Scientist: The target is a Mov34/MPN/PAD-1 family protein from Pseudomonadota: MLYVSSWSALDRRVLLSFSDAVIAVFQTYVQDRQAGYEAGGILMGTVHGQHMLVSEATQPTPHDRRSRFRFERSTRNHQGMASLRWRKSCGTVRYLGDWHTHPEESPIPSNIDRKEWAKLACQRQDGRPSLCVIVGSASLFVSLAFKNGAIEKLASIPG

The starting design is a 65-residue minibinder: MQELFPSVRVYSADGDKSILLAIMDKDDPALLRDVIDEMSKRGYRELAQSEEGKSIYVLFRRRKQ

Computed backbone of the complex, before any changes:
């Protein structure tokens, strides 16, 4: 399964690229329909103007709660990884958002997803929207969640 | 790229498979054309452009053989 790595939103005012390492994490944890548990983590990378280069996705940890329909990440482990990367990069690699899996081929956010995304966007102290990614079995749903409750879907750039 | 075009900034993703490039003077269309041409010579295809203030950002992807 090959996920598209380049994405745009808001009439190309936002450009985004996922590294191969991030895509590999998504491929490792993609949920199948029969027995897979939901997986998730945070996304980190760099910001350049309105644009994002997503360089790292954290992986599920033994302290996370996972089920077929729910992933509850351990905030302590994932925040620790983000803080370390931020310090090692002299403040350039930073928290961008969250990812989790759905079993369907072309995922769409549930009402639970939308509520969680609104919460994440409201809790950000840097004023940035939250990058919110759902990994489906055949494709990604990529979006930005804003403090005002708006969710802006990104479109893939074939290439 | 910065050695040929000092007004550009280059941001690489994943060991240069994807490049986000910022041209700090959007009002120089010859510069934009020259930058895109040089990236094409280096094996990169332009995927998208984005204007932001006085800058223009260009997302490139390495062409597959």

Where do they meet?

Colleague: The binder's sheet lies against target Arg12, Leu15, His48 through His51, and Leu53, while a binder loop reaches target Ser17, Ser19 and Asp20. All structures and binding effects here are computed, not measured. Each mutant is compared with the parent, the best binder so far.

Scientist: Up, down or flat: binding after K64R?

Colleague: Flat, by prediction. Neither lysine nor arginine in this binder loop keeps a steady contact with the target. The parent stays.

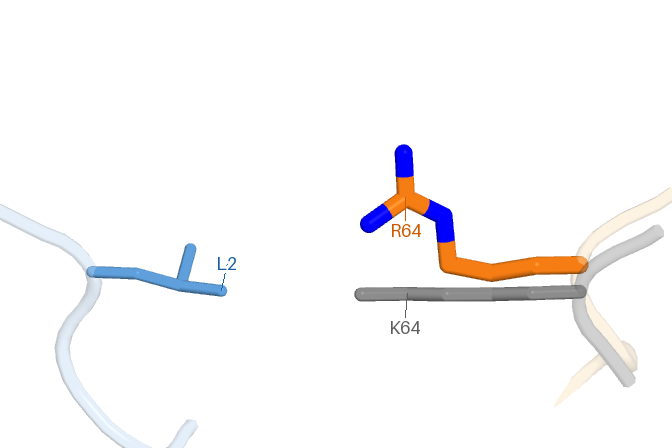
K64R with target Leu2; the old side chain is gray, the new one orange and the target blue. The close-ups each come from a single predicted structure, whose polar contacts are dashed; the discussion ignores those that don't recur across predictions.

Scientist: K17H: good idea or bad for binding?

Colleague: Neither; predicted binding holds steady. Binder Lys17, in the loop, forms a salt bridge with target Asp20. Histidine offers a hydrogen bond instead, which may be a fair exchange. It isn't kept.

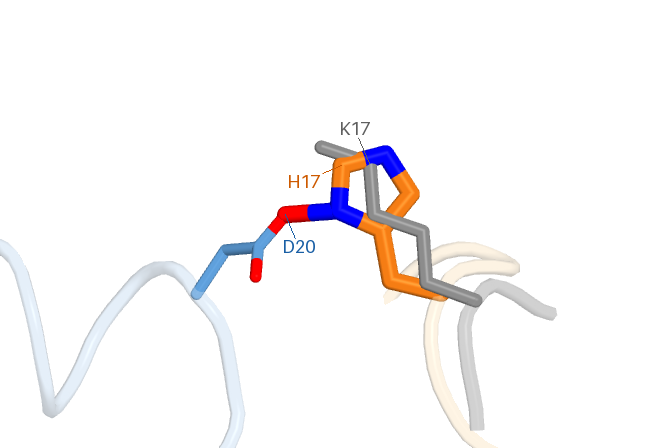
K17H with target Asp20.

Scientist: Does L20I+S50I improve on the parent?

Colleague: No, predicted binding falls sharply. Binder Leu20, on strand 2, rests against target His48, His51 and Leu53. Binder Ser50, on strand 3, touches target Leu15 and hydrogen-bonds to the Arg12 backbone. An isoleucine side chain cannot make that bond, but the mutant has no reliable placement, and neither change can be blamed alone.

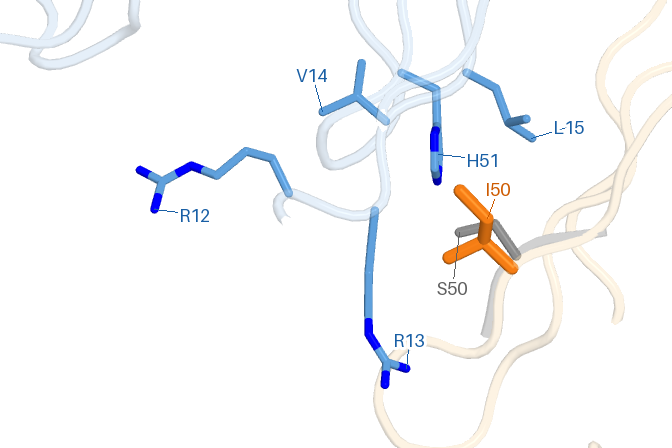
S50I with target Arg12, Leu15 and His51.

Scientist: What happens with E52R+Y57R?

Colleague: Binding is expected to drop steeply. Binder Glu52, on strand 3, hydrogen-bonds to target His51 and the Gln50 backbone, while binder Tyr57, on strand 4, lies against target His48 and His51. Two arginines may suit this histidine patch poorly, though where the mutant sits is uncertain.

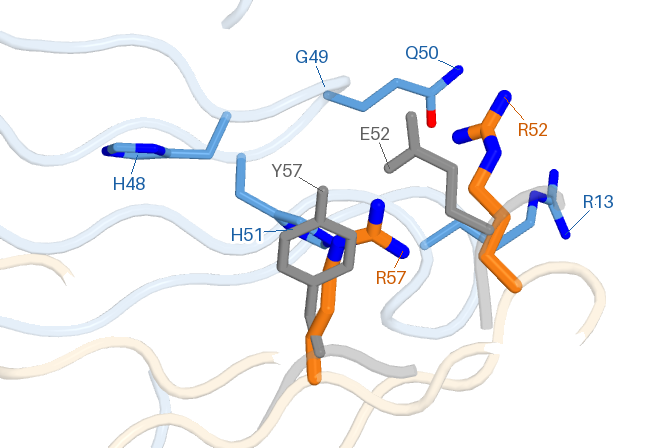
E52R+Y57R with target His48, Gln50 and His51.

Scientist: Up, down or flat after L47F?

Colleague: Down, in the prediction. Binder Leu47, on strand 3, only grazes target Ser6 and the tail, Ile157 to Gly159. Phenylalanine makes fuller contact there, and binder Arg61 gains a hydrogen bond to target Ser17, so the contacts don't explain the decline.

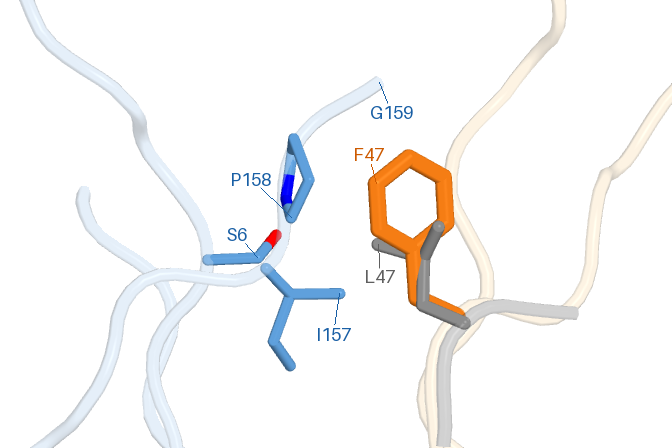
L47F with target Ser6 and Ile157 through Gly159.

Scientist: Is S50W a good idea or a bad one?

Colleague: Bad; predicted binding plunges, and no dependable arrangement emerges. This isolates binder position 50. Tryptophan probably cannot fit where the small serine reaches the backbone of target Arg12.

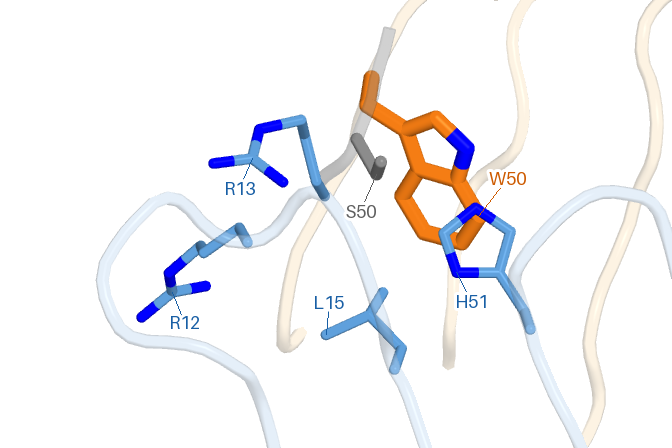
S50W with target Arg12, Arg13, Leu15 and His51.

Scientist: Does A48G+S50D bind better than the parent?

Colleague: No, it is predicted to be far worse. On strand 3, binder Ala48 nestles against target Arg12 and Leu15, whereas glycine hardly reaches Leu15. Binder Asp50 hydrogen-bonds to target His51 instead of the Arg12 backbone, and binder Glu52 loses its own bond to that histidine. Either change could be costly.

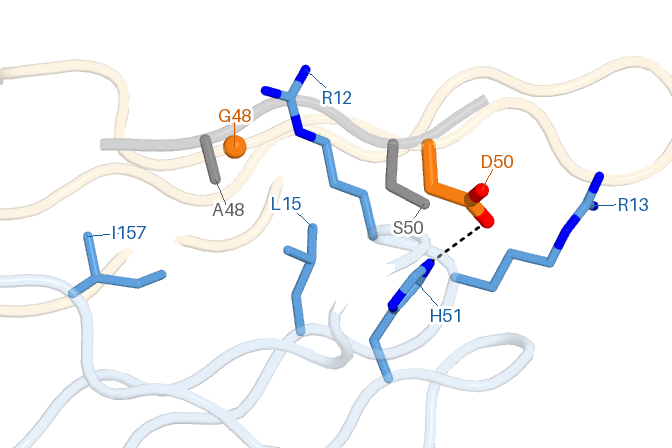
A48G+S50D with target Arg12, Leu15 and His51.

Scientist: What happens to binding with Y11H+L47W?

Colleague: It is predicted to fall a long way. Binder Tyr11, on strand 1, leans on target His48. Histidine shrinks that ring, while tryptophan adds bulk by the target's tail. With no trustworthy structure for the pair, the cause stays open.

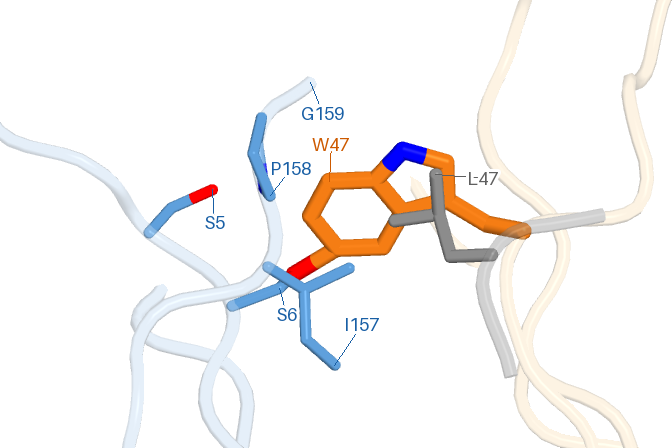
L47W with target Ser5, Ser6 and Ile157 through Gly159.

Scientist: And L47D: up, down or flat?

Colleague: Flat, as modelled. Binder Asp47 hydrogen-bonds to target Ser6 and touches Ile157, so this position apparently needn't be hydrophobic. The parent is still the starting design.

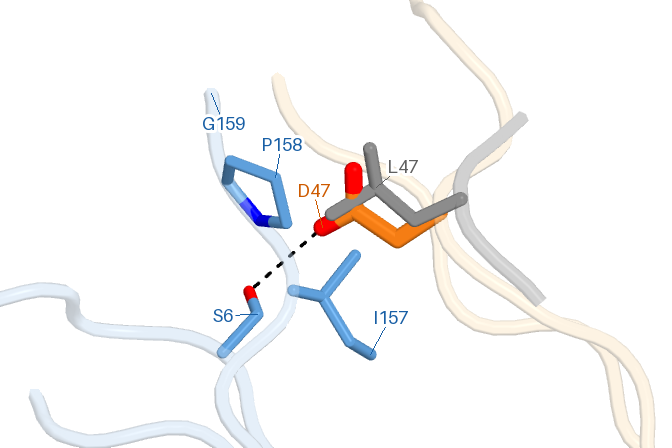
L47D with target Ser6 and Ile157 through Gly159.

Scientist: Y57K+L59H: good idea or bad?

Colleague: Bad; computed affinity drops heavily. On strand 4, lysine removes the ring lying against target His48 and His51, and histidine puts a polar group where binder Leu59 skims target Leu15 through Ser17. Both could hurt, but the mutant can't be placed with confidence.

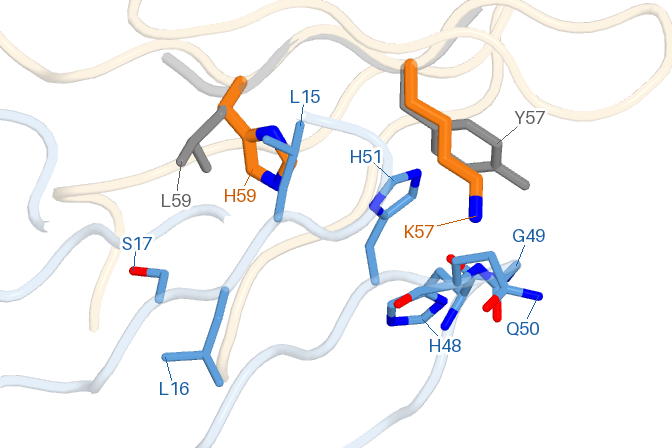
Y57K+L59H laid onto the parent's pose, with target Leu15, Ser17, His48 and His51.

Scientist: Is D34A+K64R an improvement on the parent?

Colleague: Yes, predicted binding improves, and this becomes the parent. Since K64R alone is flat, D34A in the binder's first helix probably matters, by itself or in combination. Neither position has a lasting target contact before or after, so the contacts offer no explanation.

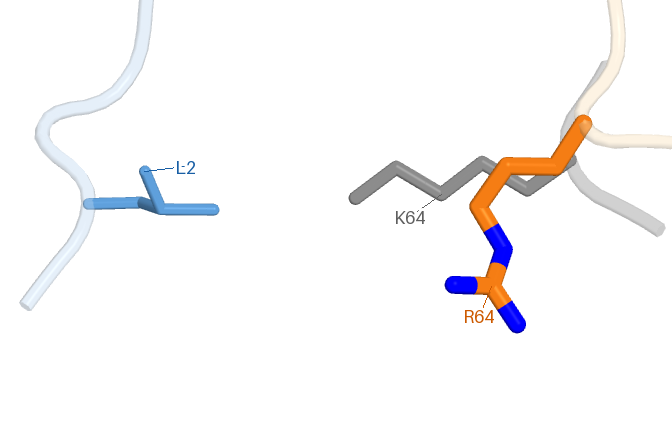
K64R with target Leu2.

Scientist: What does S12A+A13G do?

Colleague: Binding is expected to stay put. In the binder loop, position 12 brushes target Leu53 either way, while glycine at 13 gives up most of alanine's contact with it. That contact seems dispensable, and the parent stands.

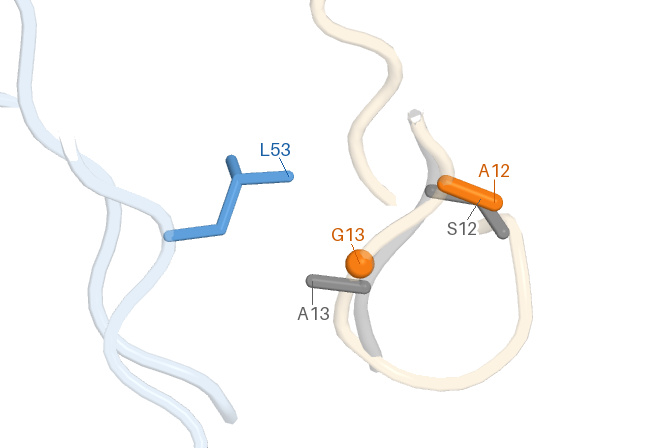
S12A+A13G with target Leu53.

Scientist: Up, down or flat: D14G?

Colleague: Up, by prediction, so it is carried forward. Binder Asp14 hydrogen-bonds to the backbone of target Asp20, but brings two negative charges together. Glycine merely grazes target Ser55, and the loop's contacts shift: binder Ala13 now meets target Ser19 and Ser55, and binder Asp16 meets that same Ser19. Binder Lys17 loses its salt bridge, and binder Ser18 its hydrogen bond to target Ser17. Less repulsion or glycine's backbone freedom may outweigh those losses.

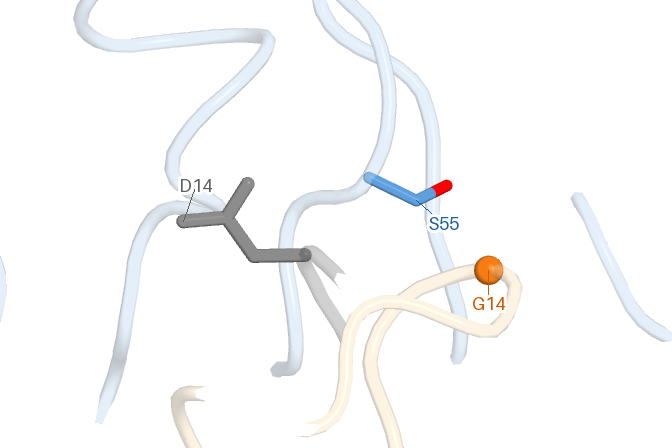
D14G with target Ser55, the old binder laid onto the new pose.

Scientist: Good idea or bad: D16L+A48S?

Colleague: Bad; predicted binding is much weaker. Binder Asp16 hydrogen-bonds to the backbone of target Asp20, whereas leucine holds no steady contact. Binder Ser48 has only a glancing touch where alanine fits against target Arg12 and Leu15. Two footholds seem to loosen, and the return of the binder's Lys17 salt bridge doesn't compensate.

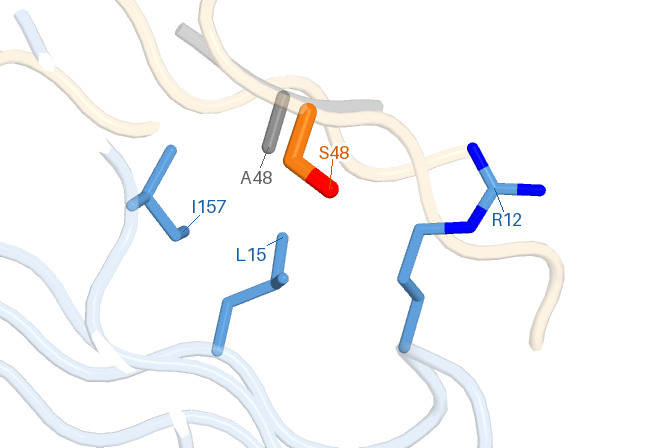
A48S with target Arg12, Leu15 and Ile157.

Scientist: Compared with the parent, does D16K+R45M improve binding?

Colleague: No, modelled binding declines. Lysine might seem a natural partner for target Asp20, but binder Lys16 finds no stable contact. On strand 3, binder Met45 settles against target Gly159, which arginine only brushes. Meanwhile binder Ala13, Ile19 and Leu21 lose contacts. A disturbed loop is plausible, though the changes aren't separated.

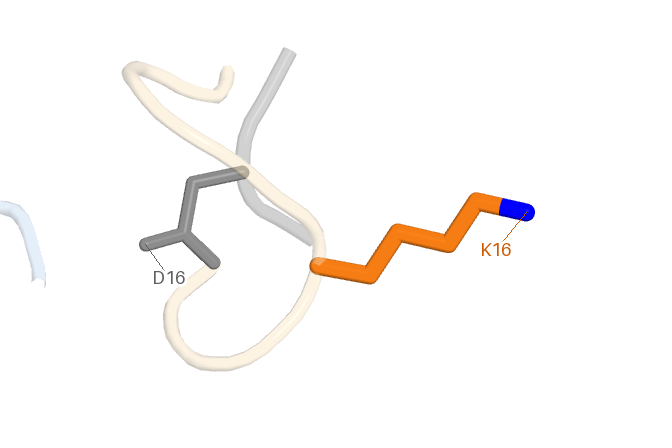
D16K, the old binder laid onto the new pose, with no target residue near enough to draw.

Scientist: What happens with A13L+D16N?

Colleague: Predicted binding stays about level. Binder Leu13 extends alanine's contacts to target Ser17, Phe18 and Leu53, and binder Asn16 hydrogen-bonds to target Asp20 without charge repulsion. However, binder Arg61 loses a salt bridge to that aspartate, perhaps cancelling the gains. Neither change is kept.

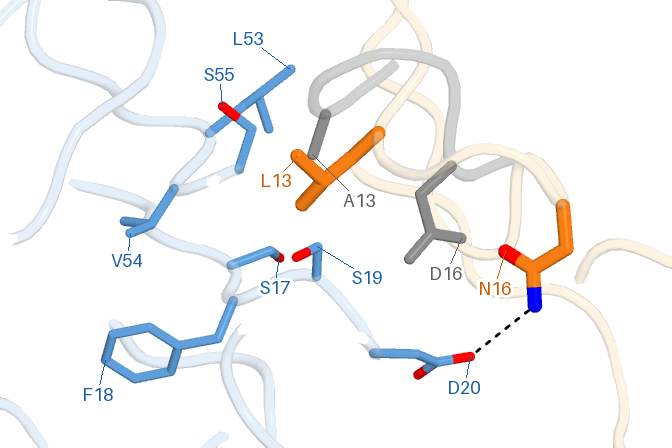
A13L+D16N with target Ser17 through Asp20 and Leu53 through Ser55.

Scientist: Up, down or flat after L47E?

Colleague: Down, as computed. In this parent, binder Leu47 rests on target Gly159, and glutamate trades that for a hydrogen bond to target Ser6. Aspartate, tolerated in the starting design, also touches target Ile157, so losing the tail may matter more than gaining a charge. Still, the parents differ, and phenylalanine shows that tail contact isn't sufficient.

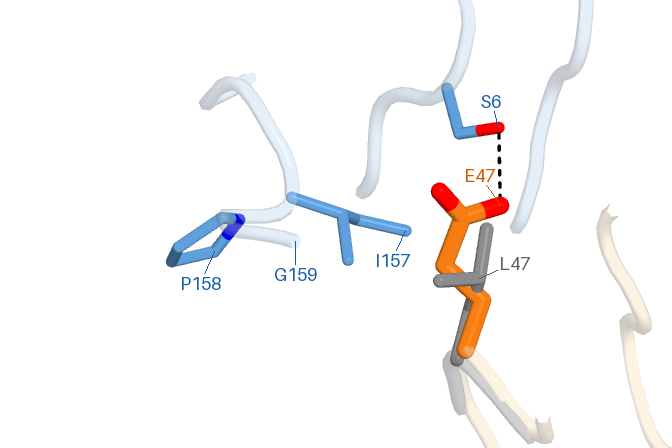
L47E with target Ser6 and Ile157 through Gly159.

Scientist: Which design comes out best?

Colleague: D14G+D34A+K64R, predicted to bind far better than the start: MQELFPSVRVYSAGGDKSILLAIMDKDDPALLRAVIDEMSKRGYRELAQSEEGKSIYVLFRRRRQ

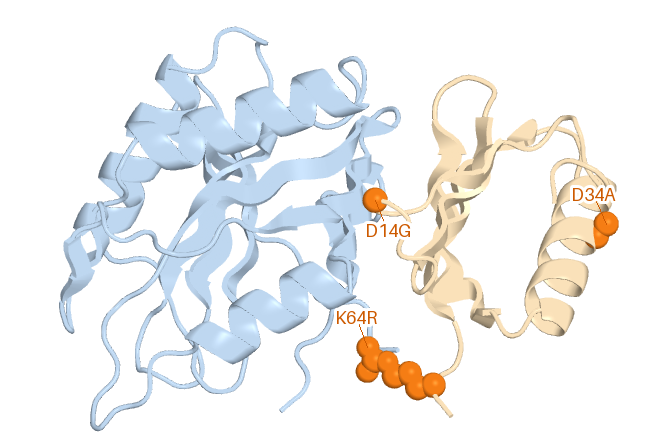
The whole complex, with the target pale blue, the binder pale orange and the changes D14G+D34A+K64R as orange spheres.

Scientist: So what does this target want from a binder?

Colleague: The predictions favor small side chains facing target Arg12 and Leu15: binder Ala48 for close packing and Ser50 for a hydrogen bond to the target backbone. Around target His48 through Leu53, they favor keeping the binder's aromatic Tyr11 and Tyr57, hydrophobic Leu21 and hydrogen-bonding Glu52, though that rests on contacts and paired changes. Binder Ile19 and Leu59 cover target Ser17, and binder Arg61 pairs with target Asp20.

In the binder loop, they favor glycine at 14 and a hydrogen-bonding residue such as aspartate or asparagine at 16. Away from the interface, they favor Ala34 alongside Arg64. They disfavor bulk at binder position 50, phenylalanine or glutamate at 47 and, from paired changes only, positive charges at 52 and 57. Extra contacts alone don't ensure better predicted binding.